Replacements in a minibinder for citrate synthase

The target is a citrate synthase from Pseudomonadota.

Target sequence: MPLGDHFKQIFNGFTANSHPMSMVGAAVAGLASLFHDQLDISDPAYRREAAMQLIAKIPTISAMAYKKSIGEDFIEPDPGLDYASNFLHMCFGKAGETPNVSKTLADALDRIFILHADHEQNASTSTVRMAGSTECNPFAAISAGIAALWGPSHGGANEAVLDMLMEIGDVSRIEEYVAKAKDKEDPFKLMGFGHRVYKNSDPRATVMQSSCHAVLEEQGVENDPLLAIAKNLEKLAREQEYFIERNLYPNIDFYSGITMKAMNIPTTMFTVLFTLGRMPGWISHWNEMIGNPYKIARPRQLYLGEHKRDYVPLANR

Starting binder sequence: SEEEIYLLRAFALRLAMKIPNSPNFLDGLKFFQKAKESNDEEEIKRLIDEFIEKVKDDPYLKEFLGQ

Folding the sequences together gives this model.
Amino acid sequence: MPLGDHFKQIFNGFTANSHPMSMVGAAVAGLASLFHDQLDISDPAYRREAAMQLIAKIPTISAMAYKKSIGEDFIEPDPGLDYASNFLHMCFGKAGETPNVSKTLADALDRIFILHADHEQNASTSTVRMAGSTECNPFAAISAGIAALWGPSHGGANEAVLDMLMEIGDVSRIEEYVAKAKDKEDPFKLMGFGHRVYKNSDPRATVMQSSCHAVLEEQGVENDPLLAIAKNLEKLAREQEYFIERNLYPNIDFYSGITMKAMNIPTTMFTVLFTLGRMPGWISHWNEMIGNPYKIARPRQLYLGEHKRDYVPLANR
Amino acid sequence: SEEEIYLLRAFALRLAMKIPNSPNFLDGLKFFQKAKESNDEEEIKRLIDEFIEKVKDDPYLKEFLGQ
Repeated sequence: MPLGDHFKQIFNGFTANSHPMSMVGAAVAGLASLFHDQLDISDPAYRREAAMQLIAKIPTISAMAYKKSIGEDFIEPDPGLDYASNFLHMCFGKAGETPNVSKTLADALDRIFILHADHEQNASTSTVRMAGSTECNPFAAISAGIAALWGPSHGGANEAVLDMLMEIGDVSRIEEYVAKAKDKEDPFKLMGFGHRVYKNSDPRATVMQSSCHAVLEEQGVENDPLLAIAKNLEKLAREQEYFIERNLYPNIDFYSGITMKAMNIPTTMFTVLFTLGRMPGWISHWNEMIGNPYKIARPRQLYLGEHKRDYVPLANR
Repeated sequence: SEEEIYLLRAFALRLAMKIPNSPNFLDGLKFFQKAKESNDEEEIKRLIDEFIEKVKDDPYLKEFLGQ
């Protein structure tokens, strides 16, 4: 959904080297200004409208933060594209051309969003709930969650996988680093292999694997030495006794990290992608703290003719 | 309208996001894929209603569905 020409000027306060999460947090907080008449969070119609505005606009905010961080002009959203396809179009498309979004990339991105929405209550979710407990407006509460997600523990397991690949550096060094991982005295750890609690393969990792392989096949891996290392490590994990005996199978973080890398998504955008995936969960948690946990999520309210007079005028700004 | 279709697809994504630990997880992925590929507002509404009916007793979705 478009942001409107005046609101987009918020990005003029940032530079090409600004971290995308700083821009996303600022723009999400700034959405409150579009509801200038007192934000009545006790009104279910207000909560529903705020939720739909957040979901509809966060792909646009995220893509504009990306484009600003690389010094490129913004690409407007296309109303015919879904959540993931619009994000990809706005990040990697061409202005003034018919959208040409890869189905493979969009499907893989959707799976990343779905799988990263499956978090237990965490620091970012707890922050959203704490802000909600003070009856703070949803845009400010979600912006606080974005700030918590951006904290020093950022990057997470996906970035750790890419850092490991960078440390290995070349396919010829894989055997050296596997030997390091076998050495209990060596501090080196394989990142993105195995599961802390469970021995069995995770069906979610299998789903992400299929998307990862499809993206690698479409994008080509021969031009990226880090992806070549990743492909070799995946093969070793299926064939080599050390990996098999220890249940060191590639996990969801391995596949999602490599998939994002293969899409040309910089590591500075990983937490932005997690914001996109967590947005519905954060909205639900905020709404629960206000004491009306659900009505905005039912599609029958969307198509039973419940209409907010403000929605269309705000969308056209 | 195109705006209504976008909101319906966004809602379908939110449903799919609630079930990663559910026994309905694979069916949820199939549902979402069908909903996002449709440009017919009435088809997307039917897909949503059919999926909600199928998973109405899912413990991971009851809270989200307002039960």

All structures and effects on binding here are a prediction model's estimates, not measurements.

The first step changes the binder from M to L at position 17, P to E at 23, L to R at 65 and G to K at 66, for a predicted loss. Neither version docks convincingly, so contacts cannot explain it. The starting design remains the current lead.

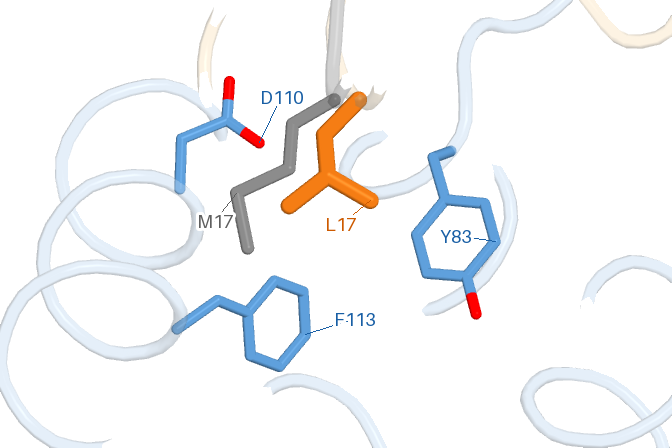
M to L at position 17, with the old binder overlaid on the new pose, the old side chain gray, the new one orange and target Y83, D110 and F113 blue. Here and below, any dashes link polar atoms that lie close in one sampled model; the text goes by what most predictions agree on, which may be fewer bonds.

Next come Y to M at position 6, F to H at 32, I to L at 48 and E to N at 63. This is also a predicted loss, again without a dependable placement to interpret.

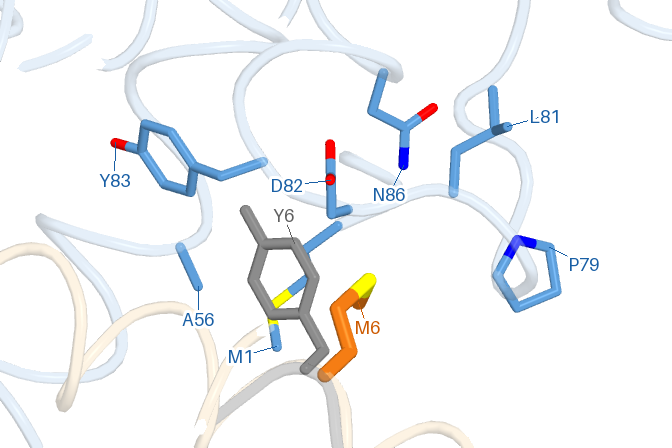
Y to M at position 6, with target M1, P79 and Y83.

Combining Y to W at position 6, R to G at 14, K to N at 18 and E to R at 63 brings a large predicted gain. In the binder's first helix, W6 spreads its broad ring against target M1, P2, P77 to P79 and N86. Binder G14 grazes target I55 and P280, while N18 rests on that proline and hydrogen-bonds to target S284. In the fourth helix, binder R63 meets target S284 and E288. Removing long, charged side chains at 14 and 18 may let the first helix settle, but no replacement can be credited alone. All four enter the current lead.

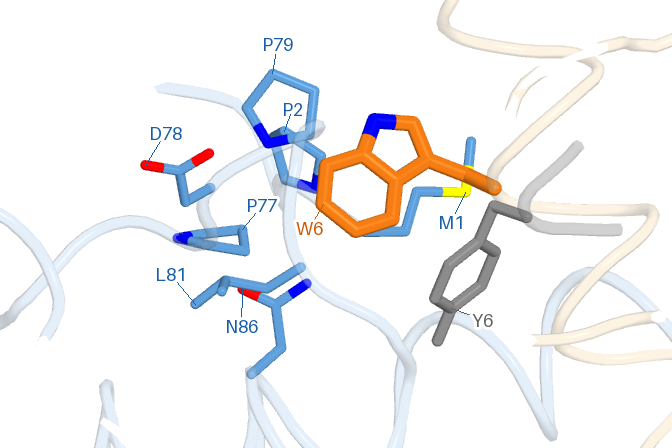
Y to W at position 6, with target M1, P2, P79 and N86.

The next step makes E to D at position 2, L to M at 7, R to Q at 9 and L to V at 13. The predicted loss is large. The binder shifts, losing L7's packing against target M1, M52 and Q53 and R9's hydrogen bonds to the target backbone at P79 and L81. Position 13 also leaves target Y83 and I114. Together, these first-helix residues seem to hold the binder in register.

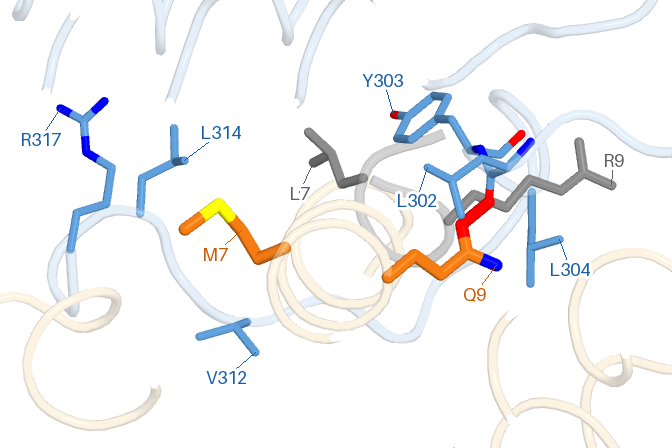
L to M at position 7 and R to Q at 9, with the old binder overlaid on the new pose and target L302, Y303 and L304.

W to V at position 6, L to F at 7, F to D at 32 and F to H at 64 produce a large predicted loss. No reliable pose remains. Binder F32 had lain against target D110 and I114, and binder F64 against target I55, P280 and I283, so lost hydrophobic packing is a plausible cause.

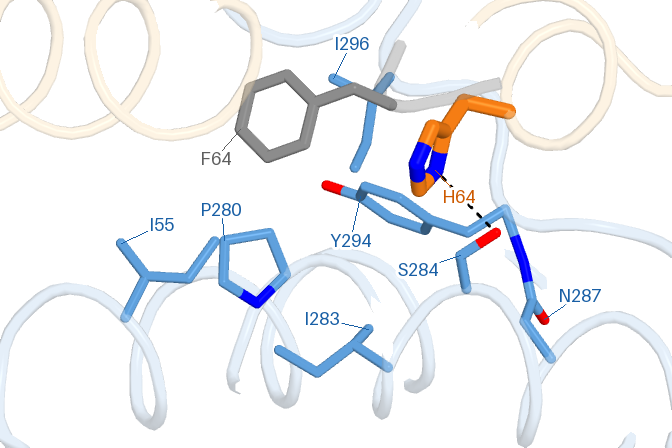
F to H at position 64, with target I55, P280 and I283.

Pairing E to M at position 2 with R to I at 9 gives a large predicted loss, and docking becomes uncertain. Isoleucine's side chain cannot reproduce arginine's hydrogen bonds to the target backbone, though the change beside target P79 at binder position 2 could also matter.

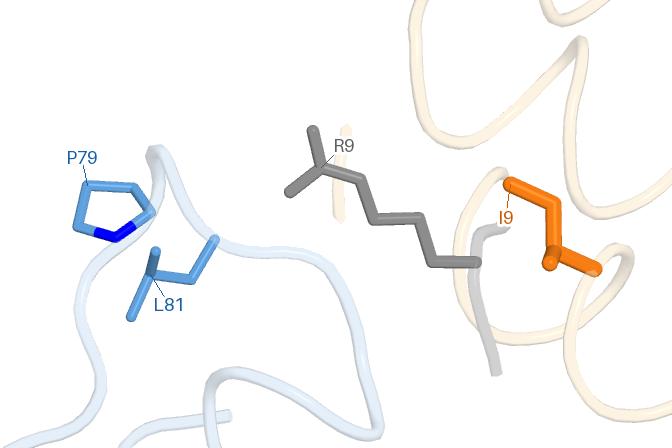
R to I at position 9, overlaid on the earlier pose with target P79 and L81.

E to V at position 2 with F to Y at 32 yields a predicted gain. Both keep their target partners: P79 for the valine, D110 and I114 for the tyrosine in the second helix. Valine may suit the nonpolar proline, and a hydroxyl may suit the aspartate's surroundings. Elsewhere, binder K36 gains a salt bridge to target D82, while binder W6 and R9 shed some contacts. The current lead takes both replacements.

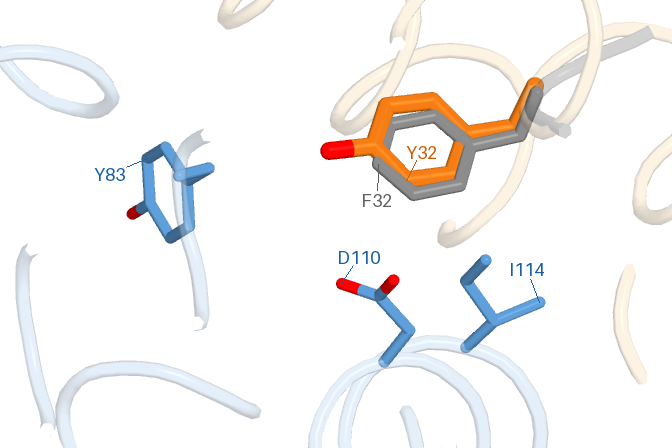
F to Y at position 32, with target Y83, D110 and I114.

The following step tries P to D at position 20, N to L at 21, L to Q at 29 and F to I at 64, with a large predicted loss. The binder's loop gives up packing at 20 and the hydrogen bond from 21 to target R204. Polar Q29 only skims target I114, where leucine covered I114 and L115, and binder I64 hardly reaches its patch. The damage is probably shared.

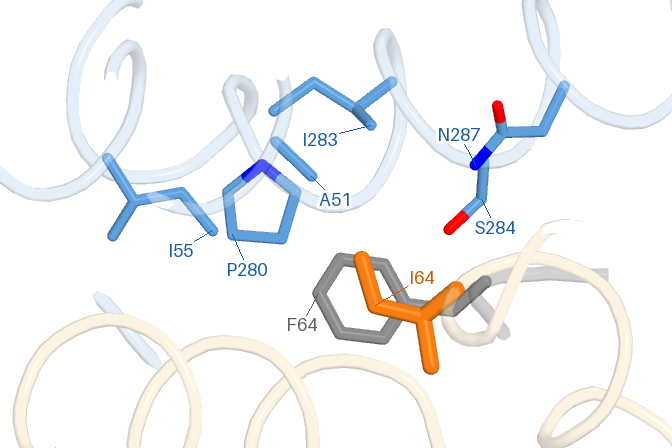
F to I at position 64, with target I55, P280 and I283.

On its own, M to K at position 17 causes a large predicted loss. This first-helix methionine nestles among target F113, I114, A117, G277 and P280, whereas the lysine variant finds no convincing placement. Burying a charge in such nonpolar surroundings is likely too costly.

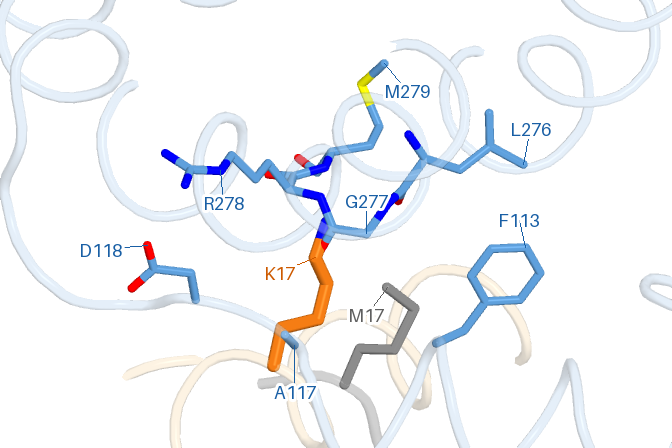
M to K at position 17, overlaid on the earlier pose with target F113, A117 and G277.

With A to E at position 16 and L to M at 65, the result is a large predicted loss, and the pose becomes unreliable. Binder A16 had sat against target I114, while binder L65 only brushed target R48 and N287. That makes the larger, charged glutamate the likelier cause.

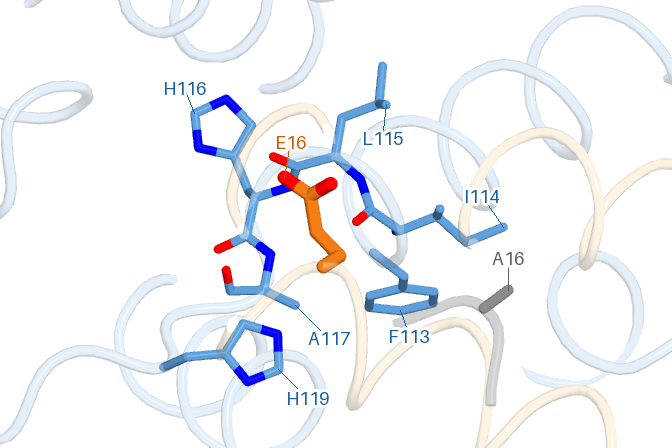
A to E at position 16, overlaid on the earlier pose with target I114, A117 and H119.

Another step combines G to R at position 14, N to D at 21, L to Y at 29 and L to Y at 65. A large predicted loss follows, with no trustworthy docking. Arginine may crowd target I55 and P280, or the ring at 29 may fit poorly against target I114 and L115; the effects cannot be separated.

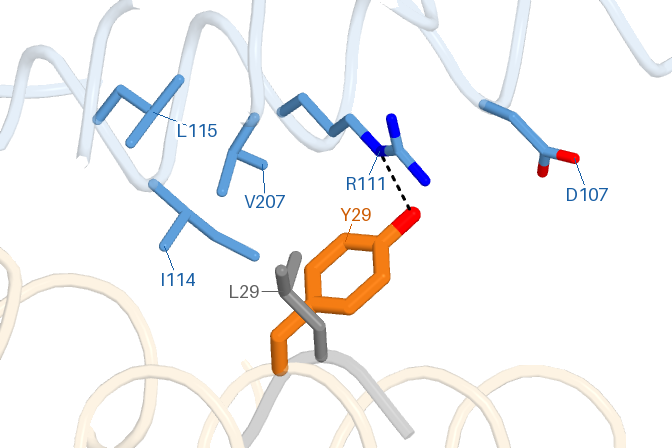
L to Y at position 29, with target R111, I114 and L115.

A to Q at position 16, M to K at 17, F to Y at 64 and G to L at 66 add up to a large predicted loss. The binder docks differently, with Q16 against target R204 and K17 against target D118. Lysine's move to an acidic neighbor fits the idea that methionine's pocket disfavors charge.

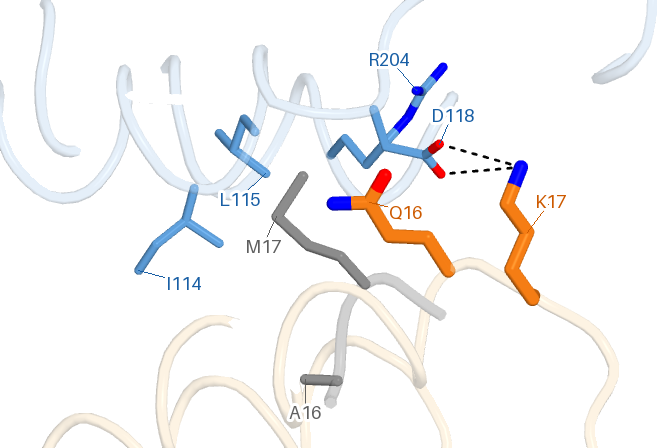
M to K at position 17 and A to Q at 16, with the old binder overlaid on the new pose and target D118 and R204.

F to L at position 64, made alone, is a large predicted loss. The phenylalanine lies against target A51, I55, P280 and I283, and with leucine the binder cannot be placed reliably. Hydrophobicity alone appears insufficient: the ring's size and flat shape probably matter.

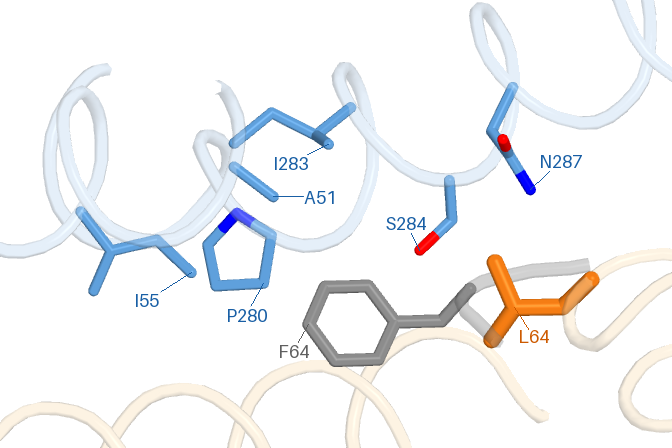
F to L at position 64, with target A51, I55, P280 and I283.

P to G at position 20 delivers a predicted gain and joins the current lead. Proline had pressed against target L115, A117 and H119, while glycine only grazes target I114, L115 and R204. The contacts do not readily explain the gain, though a more flexible loop might let the neighboring helices sit better.

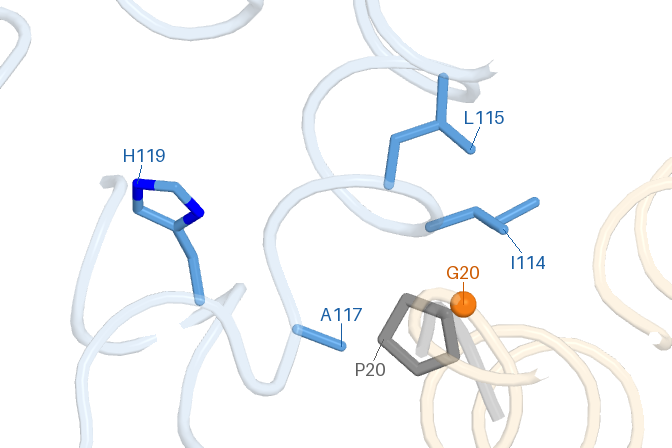
P to G at position 20, with target L115, A117 and H119.

N to T at position 18 leaves the prediction essentially unchanged and is not kept. Threonine lacks asparagine's hydrogen bonds to target S284 and the P280 backbone, but the backbone of binder F64 regains a bond to target S284, which may compensate.

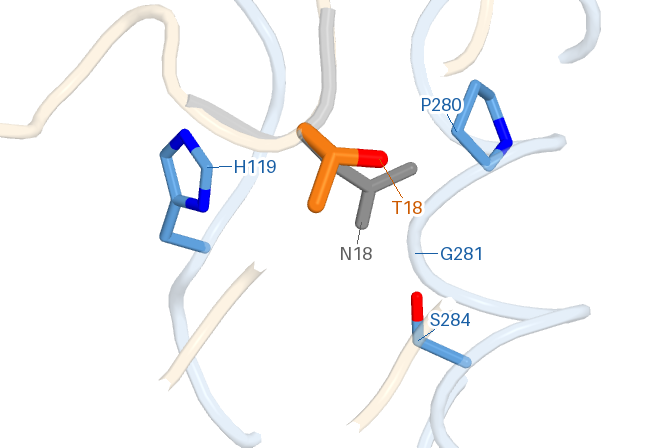
N to T at position 18, with target H119, P280 and S284.

F to A at position 11, L to Y at 13, G to L at 20 and N to H at 21 lead to a predicted loss. Binder Y13 reaches target I55, F113 and P280 and hydrogen-bonds to the target's L276 backbone, while position 21 switches its hydrogen bond from target R204 to D118. Alanine, however, surrenders most of binder F11's packing against target R48 and M52, which may outweigh the new contacts.

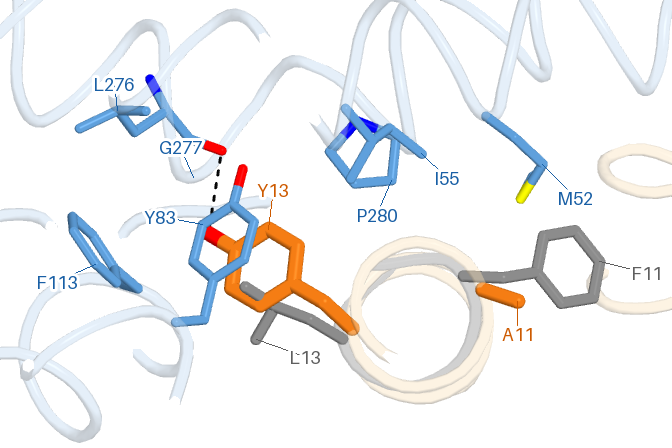
L to Y at position 13 and F to A at 11, with target M52, Y83, F113 and L276.

A to L at position 16 results in a large predicted loss. Leucine still meets target I114, but binder N21 loses its hydrogen bond to target R204, and binder F25 and Y32 part from target P203 and D110, respectively. The extra bulk probably wedges the loop and second helix out of place.

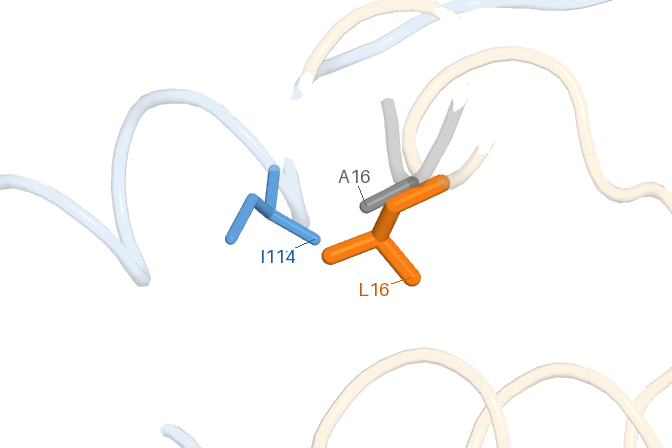
A to L at position 16, with target I114.

The best design overall, a large predicted gain over the start with a confidently modelled interface, carries V2, W6, G14, N18, G20, Y32 and R63: SVEEIWLLRAFALGLAMNIGNSPNFLDGLKFYQKAKESNDEEEIKRLIDEFIEKVKDDPYLKRFLGQ

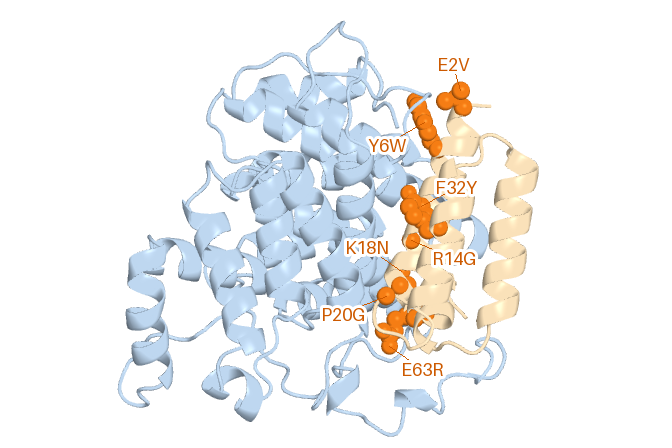
The final complex, with the target pale blue, the binder pale orange and side chains that differ from the start as orange spheres.

For this target, the predictions favor closely fitted nonpolar side chains. Single replacements make the clearest case: methionine at binder position 17 among target F113, I114 and P280, phenylalanine at 64 against target I55 and I283, a small alanine at 16, and glycine over proline at 20.

Grouped replacements give less direct support to aromatics at binder positions 6, 11 and 32, leucines at 7, 13 and 29, and glycine at 14. Around them, the modelled polar links run from binder R63 to target E288, binder N21 to target R204, and binder K36 to target D82, D107 and D110. Position 18 accepts asparagine or threonine. The predictions argue against lysine at 17, bulk at 16 and giving up the phenylalanine at 64, even for another hydrophobic residue.